The binder covers a largely nonpolar helical surface of an HTH hxlR-type domain-containing protein from Actinomycetes, together with the adjoining strands and loops. Leucine and tryptophan side chains line this surface, with arginines and glutamates among them.

Target sequence: METYQRGCIGLSEAVLSDRLLKLIAAGILKTVPYQEPGSRSRNGYRPTRKGWDLWPVLMALSQWGEAYALDSEGPVLDVRHTDCDASVRVVVECSEGHSTLTPGQVTARLGPGARLRS

Starting binder sequence: MTPRERVEQLIDQAERYALAYSRAERARMSPEERARMDRLMSPEEYRMVLALVVAYTLLEEGELEAFDYLGLAFQ

Here is the predicted structure of the unmutated complex.
């Protein structure tokens, strides 16, 4: 049985358009007018600075997911540093540069923003 | 459908129905057309937009296992 019935073209287009509109409303993407011969008539999109600041988050999600993938064709993405060609990975570090911190090496406390809800 | 297939489907749907052009369409462009399109939206910007919309959709759907294949959006 095909599983595409739930994702019919009209429904899928509406869902994806809603996602893009919400990303624009959140300031993560911006529209770029786009009309070219032979092209579909649609908007282009570019990440804002806020959008690009999500790049490390997307890398971490991809890194986490690949570590646990059951379909072992190997990693689907191989990210390399342009200068030294070494593999890139996401780590947590403190402001003094201590790298690869684990959850047991950090504590959390309320910041000034928390008082806004009291 | 498998988590990999779900990610592939979302990428295909985004390229067909939401983004200005697909990677397949770009591959068929002349070098001059590609340069012009890349000035409007670089390949890196394209991949980032694609990854953002796919990741957002997976989160909204609760498709946690599909994040194993999010890297496909960066091709």
């Amino acid at each position: 049985m095909e599983t595409y019935q739930r994702g019919c073209i009209g429904l899928s287009e509406a869902v994806l358009s809603d996602r893009l509109l919400k990303l624009i409303a959140a300031g993560i993407l911006k529209t770029v007018p786009y009309q070219e011969p032979g092209s579909r008539s649609r908007n282009g999109y570019r990440p804002t600075r806020k959008g690009w600041d999500l790049w490390p988050v997307l890398m971490a999600l991809s890194q986490w997911g690949e570590a646990y993938a059951l379909d072992s064709e190997g990693p689907v993405l191989d990210v390399r540093h342009t200068d030294c060609d070494a593999s890139v990975r996401v780590v947590v570090e403190c402001s003094e540069g201590h790298s690869t911190l684990t959850p047991g090496q950090v504590t959390a406390r309320l910041g000034p923003g928390a008082r806004l809800r009291s | 459908m498998t988590p990999r297939e779900r990610v592939e489907q979302l990428i295909d749907q985004a390229e067909r129905y939401a983004l200005a052009y697909s990677r397949a369409e770009r591959a068929r462009m002349s070098p001059e057309e590609r340069a012009r399109m890349d000035r409007l939206m670089s390949p890196e910007e394209y991949r980032m937009v694609l990854a953002l919309v796919v990741a957002y959709t997976l989160l909204e759907e609760g498709e946690l296992e599909a994040f194993d294949y999010l890297g496909l959006a960066f091709q």

Binder helix 4 sets Met48, Val49 and Leu52 against a patch that includes target Leu29, Pro47, Leu54 and Leu58. Binder helix 5 reaches target Leu61, Trp64 and Val76, while helix 3 meets target Tyr34 and Arg46. All structures and outcomes here come from a prediction model, and real binding may differ. Each variant carries replacements in the binder and is compared with the running best, initially the starting design.

M41W+G71W leaves predicted affinity about unchanged. Both original residues only graze the target, whereas binder Trp41, in a loop, rests on target Tyr34, Gly44 and Arg46, and Trp71, in helix 5, meets target Glu66. Contacts lost by binder Arg39, Leu40 and Val53 may offset these gains.

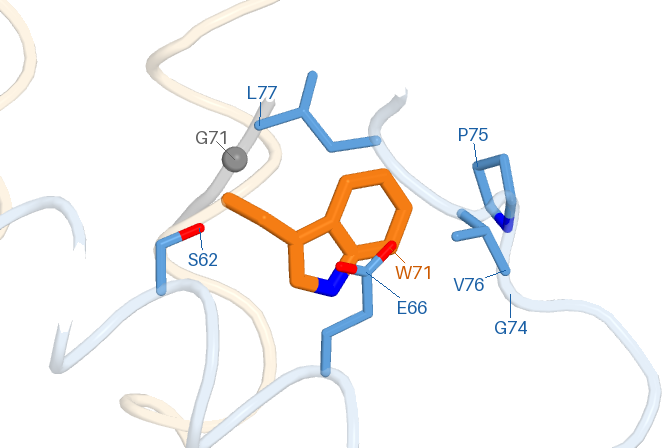
G71W, with the old side chain in gray, the new one in orange and target residues, including Ser62, Glu66 and Val76, in blue. Only one of the repeated predictions is pictured each time, with dashes for its possible hydrogen bonds; the text counts only contacts that most of the models share.

E45L is predicted to be severely damaging. Binder Glu45, in helix 4, lies against target Arg46 and Pro47 and forms a salt bridge with the arginine. With leucine there, the model finds no reliable binding arrangement, plausibly because that charge pairing is gone.

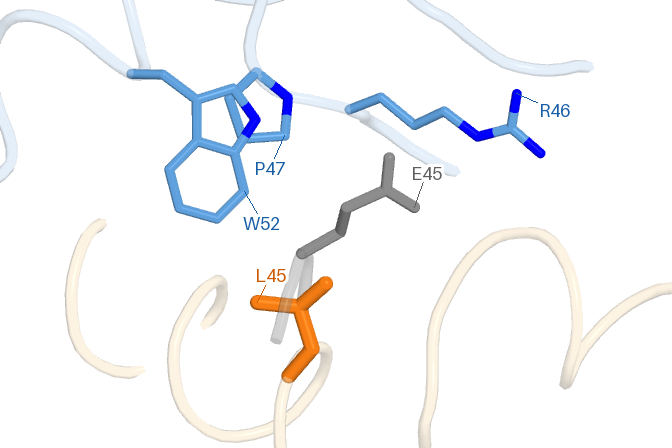
E45L, overlaid on the earlier pose, beside target Arg46, Pro47 and Trp52.

With R39E+V53D, predicted affinity decreases sharply. Binder Arg39 in helix 3 had a backbone hydrogen bond to target Arg46, and binder Val53 in helix 4 touched target Leu20; the variant cannot be placed with confidence. A carboxylate beside leucine is probably costly, but neither replacement is tested alone.

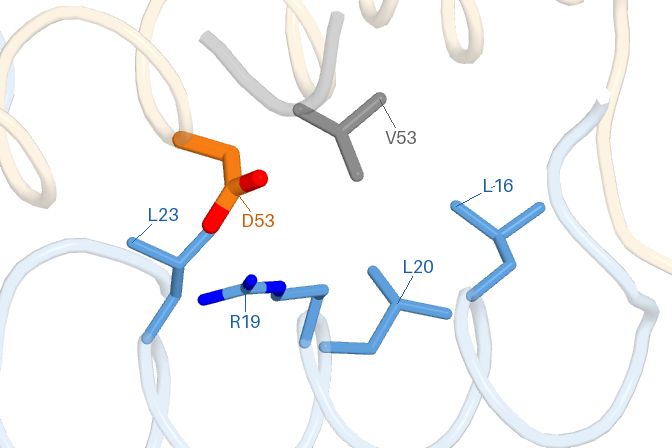
V53D among target Leu16, Arg19, Leu20 and Leu23.

E25R+R39P is computed to be unfavorable. In binder helix 2, Arg25 exchanges a marginal contact with target Arg40 for a salt bridge with target Glu36. However, binder position 39 loses its backbone hydrogen bond and binder Met37 leaves target Tyr34, so proline may be distorting helix 3.

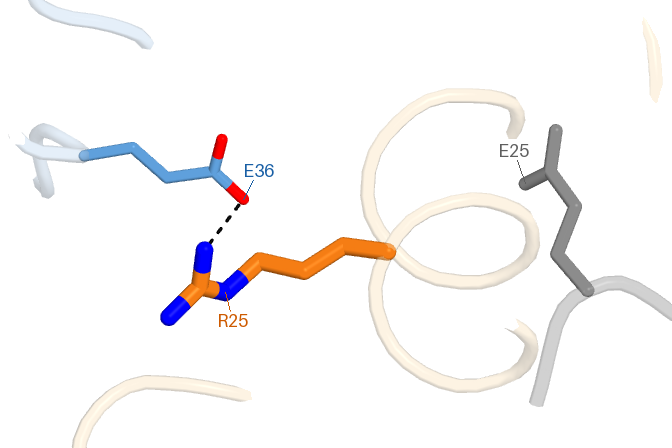
E25R near target Glu36, with the old binder overlaid on the new pose.

E25S+E45Y is expected to reduce affinity. Binder Ser25 gains a hydrogen bond to target Glu36, while binder Tyr45 hydrogen-bonds to target Arg46 and reaches target Trp52. These additions may not repay the lost salt bridge and the contacts lost by binder Arg39 and Leu40.

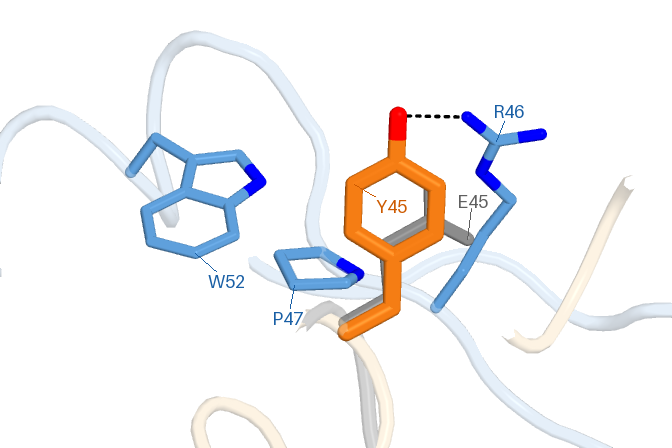
E45Y with target Arg46, Pro47 and Trp52.

R36V is predicted to be tolerated, without improvement. Neither side chain holds a steady target contact from this helix 3 position, and neighboring binder Met37 merely shifts from target Tyr34 to Arg42.

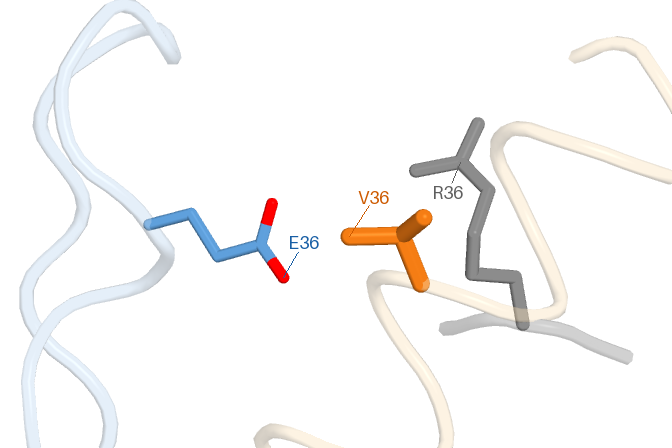
R36V and target Glu36.

E44F makes the design far less likely to bind, by the model. Binder Glu44 in helix 4 only brushes target Trp52, yet phenylalanine leaves no dependable pose. So slight a contact does not explain the loss.

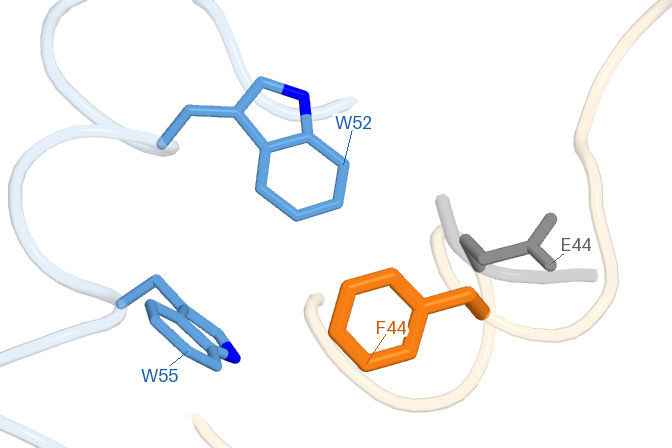
E44F beside target Trp52 and Trp55.

D68L+F74M is predicted to be advantageous and becomes the running best. In binder helix 5, Asp68 lay against target Gly65 and Ala69, whereas Leu68 covers target Trp64, Gly65 and Tyr68. Binder Met74 retains phenylalanine's contacts with target Leu58, Met59 and Leu77, and binder Tyr69, Leu70 and Gln75 gain contacts. Removing a charge from a nonpolar surface may help, although the credit cannot be divided between the replacements.

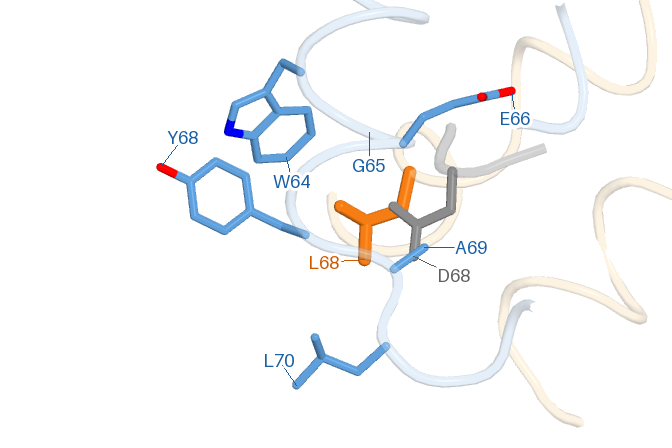
D68L with target Trp64, Gly65, Tyr68 and Ala69.

L70Y is expected to reduce affinity greatly. Binder Leu70 in helix 5 rests against target Leu61, and with tyrosine no convincing complex emerges. The larger ring and its hydroxyl may fit this nonpolar site poorly.

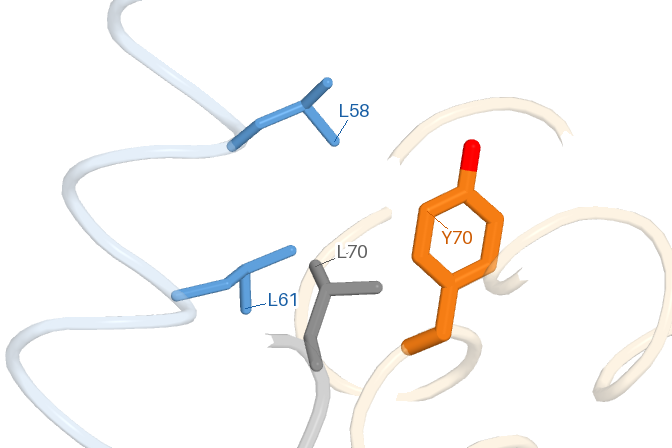
L70Y, overlaid on the earlier pose, near target Leu58 and Leu61.

Predicted affinity decreases steeply with L72S. Binder Leu72 in helix 5 sits against target Val76, which serine scarcely reaches. New contacts from binder Tyr17 and Ala18 apparently cannot make up for the missing hydrophobic packing.

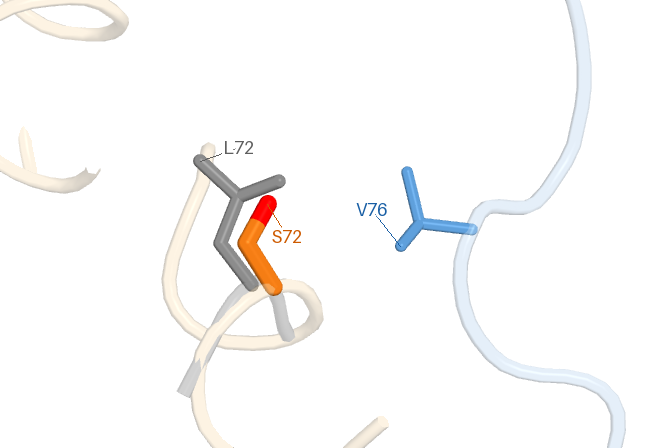
L72S and target Val76.

L52F+V53H is computed to be strongly unfavorable. In binder helix 4, Leu52 fitted among target Ile28, Leu54 and Leu58, and Val53 met target Leu20; the variant has no trustworthy placement. Two rings may overcrowd this region, though either replacement could be responsible.

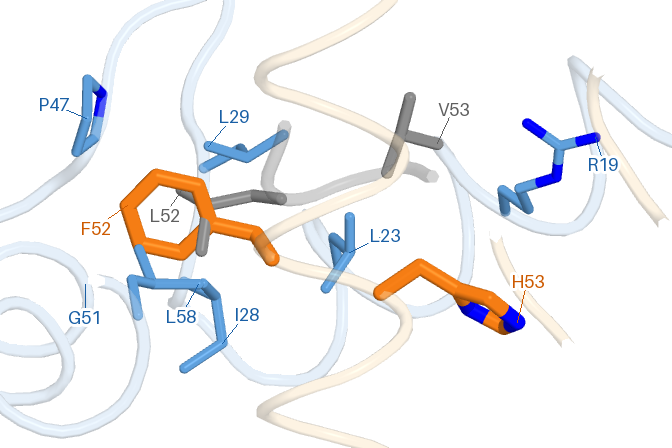
L52F+V53H among target Arg19, Leu23, Ile28 and Leu58.

The L72F variant is less likely to bind, by the model. Phenylalanine is nonpolar but loses most of leucine's contact with target Val76, suggesting that hydrophobicity alone is insufficient here. Binder Glu33 gains a contact with target Glu36, apparently without compensating.

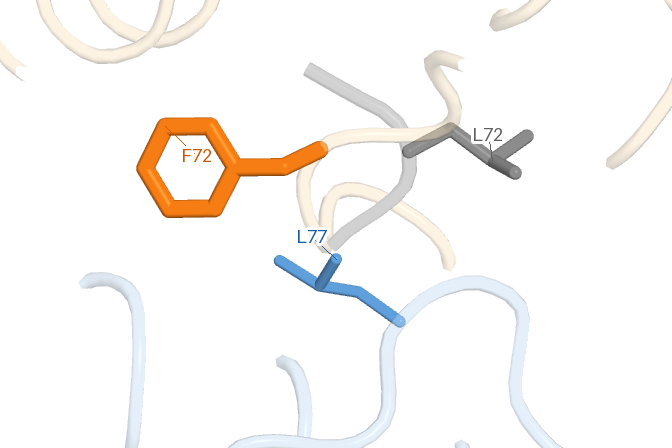
L72F near target Leu77, with the old binder overlaid on the new pose.

T57W is predicted to be highly damaging. Binder Thr57 in helix 4 lies just within reach of target Leu16 and Arg19, and with tryptophan the binding geometry becomes uncertain. There may be too little room for an indole ring.

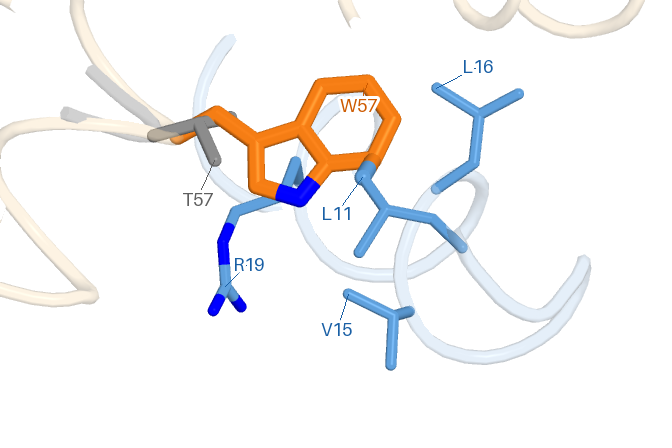
T57W with target Leu11, Val15, Leu16 and Arg19.

With A20P, predicted affinity increases, and the replacement joins D68L+F74M in the running best. This binder loop position keeps the backbone hydrogen bond that alanine made to target Arg40 and adds contact with target Asn43. Binder Leu40 and Met41 also settle against target Gly44. Proline restricts the backbone and may hold the loop in a suitable shape.

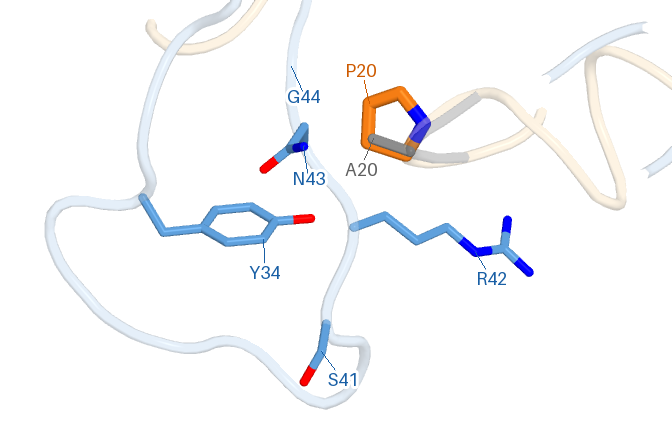
A20P beside target Tyr34, Arg42, Asn43 and Gly44.

E45D is computed to be roughly neutral and is not kept. The shorter aspartate preserves the salt bridge to target Arg46 and contact with target Pro47, although binder Arg39 and Leu40 lose their backbone hydrogen bonds. Alongside the leucine and tyrosine variants, this suggests that negative charge matters more here than length.

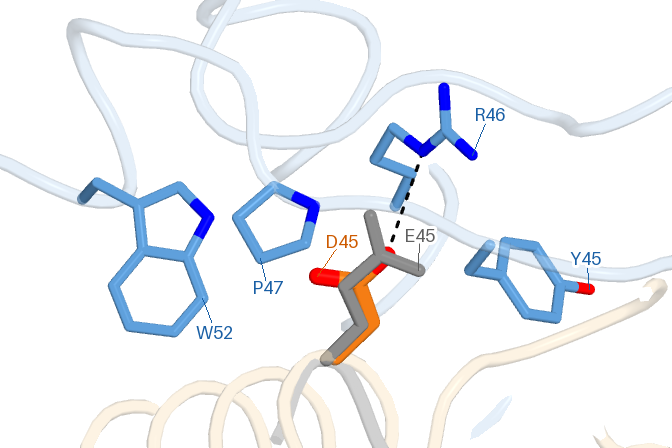
E45D with target Tyr45, Arg46, Pro47 and Trp52.

L68G is expected to enhance affinity and is carried forward. Glycine gives up leucine's packing against target Trp64, Gly65 and Tyr68, but binder Leu64 now meets target Trp64, and binder Tyr69 moves from target Ala69 to Val76. Removing the side chain may let helix 5 settle differently. Leucine's own contacts therefore appear dispensable.

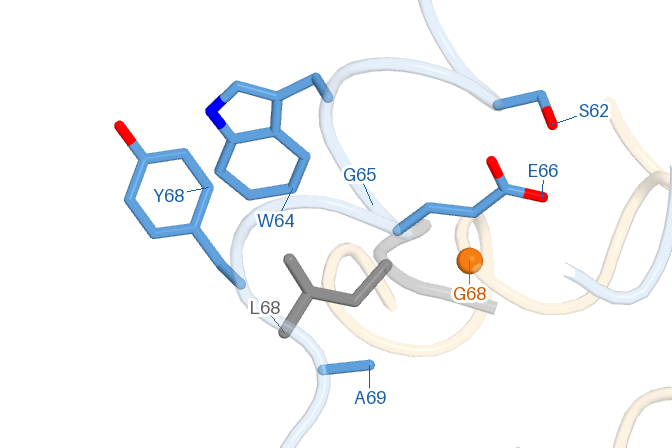
L68G near target Trp64, Gly65, Glu66 and Tyr68.

L72Y is predicted to be tolerated, leaving the running best as it is. Tyrosine keeps leucine's packing against target Val76, while binder Arg4 gains a salt bridge with target Asp71 and binder Gln75 loses a hydrogen bond to the Val76 backbone. Since serine and phenylalanine both lost that packing, maintaining it seems to be what counts.

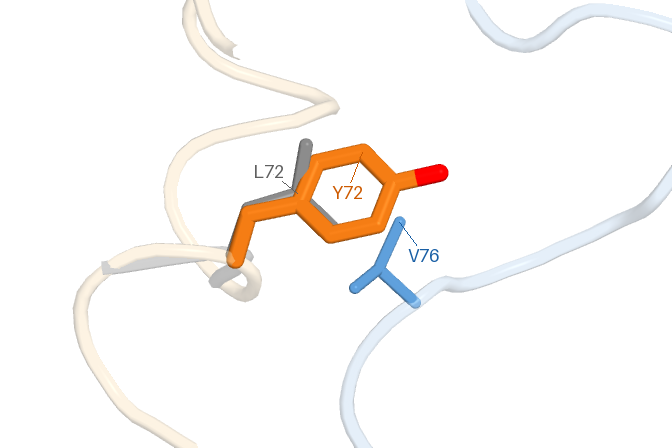
L72Y and target Val76.

Predicted affinity stays about level with Y17F, which is not retained. In binder helix 1, either ring lies against target Glu13, so the hydroxyl seems unnecessary. Phenylalanine also reaches target Ile9, while binder Pro20 loses contact with target Arg42.

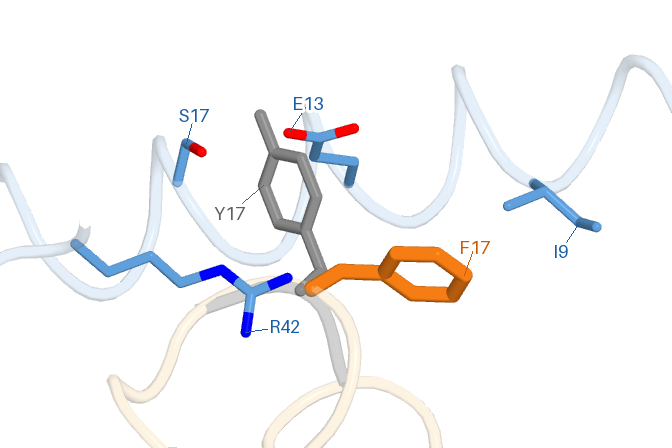
Y17F with target Ile9, Glu13, Ser17 and Arg42.

The best design overall carries A20P+D68G+F74M relative to the start. It is predicted to be far more likely to bind, and its interface is modelled with confidence.

Final binder sequence: MTPRERVEQLIDQAERYALPYSRAERARMSPEERARMDRLMSPEEYRMVLALVVAYTLLEEGELEAFGYLGLAMQ

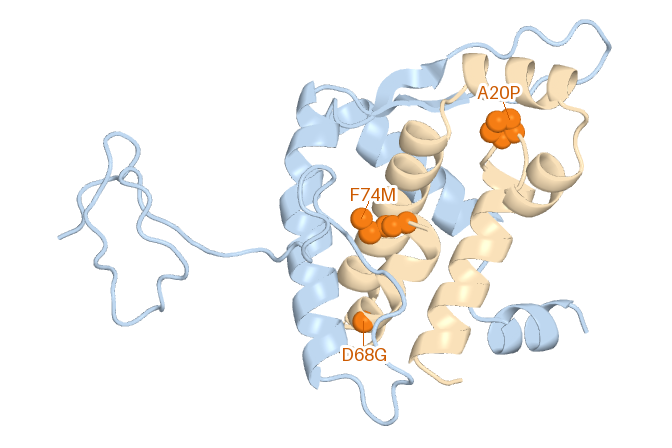
The final complex, with the target in pale blue, the binder in pale orange and the side chains that differ from the start as orange spheres.

Against this target, the predictions favor a nonpolar face on binder helix 4, where Met48, Val49, Leu52 and Val53 cover the surface around target Leu20, Pro47 and Leu58. Beside it, they favor an acidic residue at binder position 45 to pair with target Arg46. In binder helix 5, they prefer glycine at 68, leucine at 70, and leucine or tyrosine at 72 against target Val76, with a nonpolar residue such as methionine at 74 against target Leu58 and Leu77. Proline suits binder position 20, next to the target loop bearing Arg42.

The predictions argue against removing the charge at binder position 45, loosening the packing at 72, or introducing large aromatic side chains at 44, 57 or 70. Proline or glutamate at binder position 39, phenylalanine at 52 and polar residues at 53 are also suspect, although that evidence comes only from paired replacements. Fit and charge pairing appear to matter more to predicted affinity than added bulk.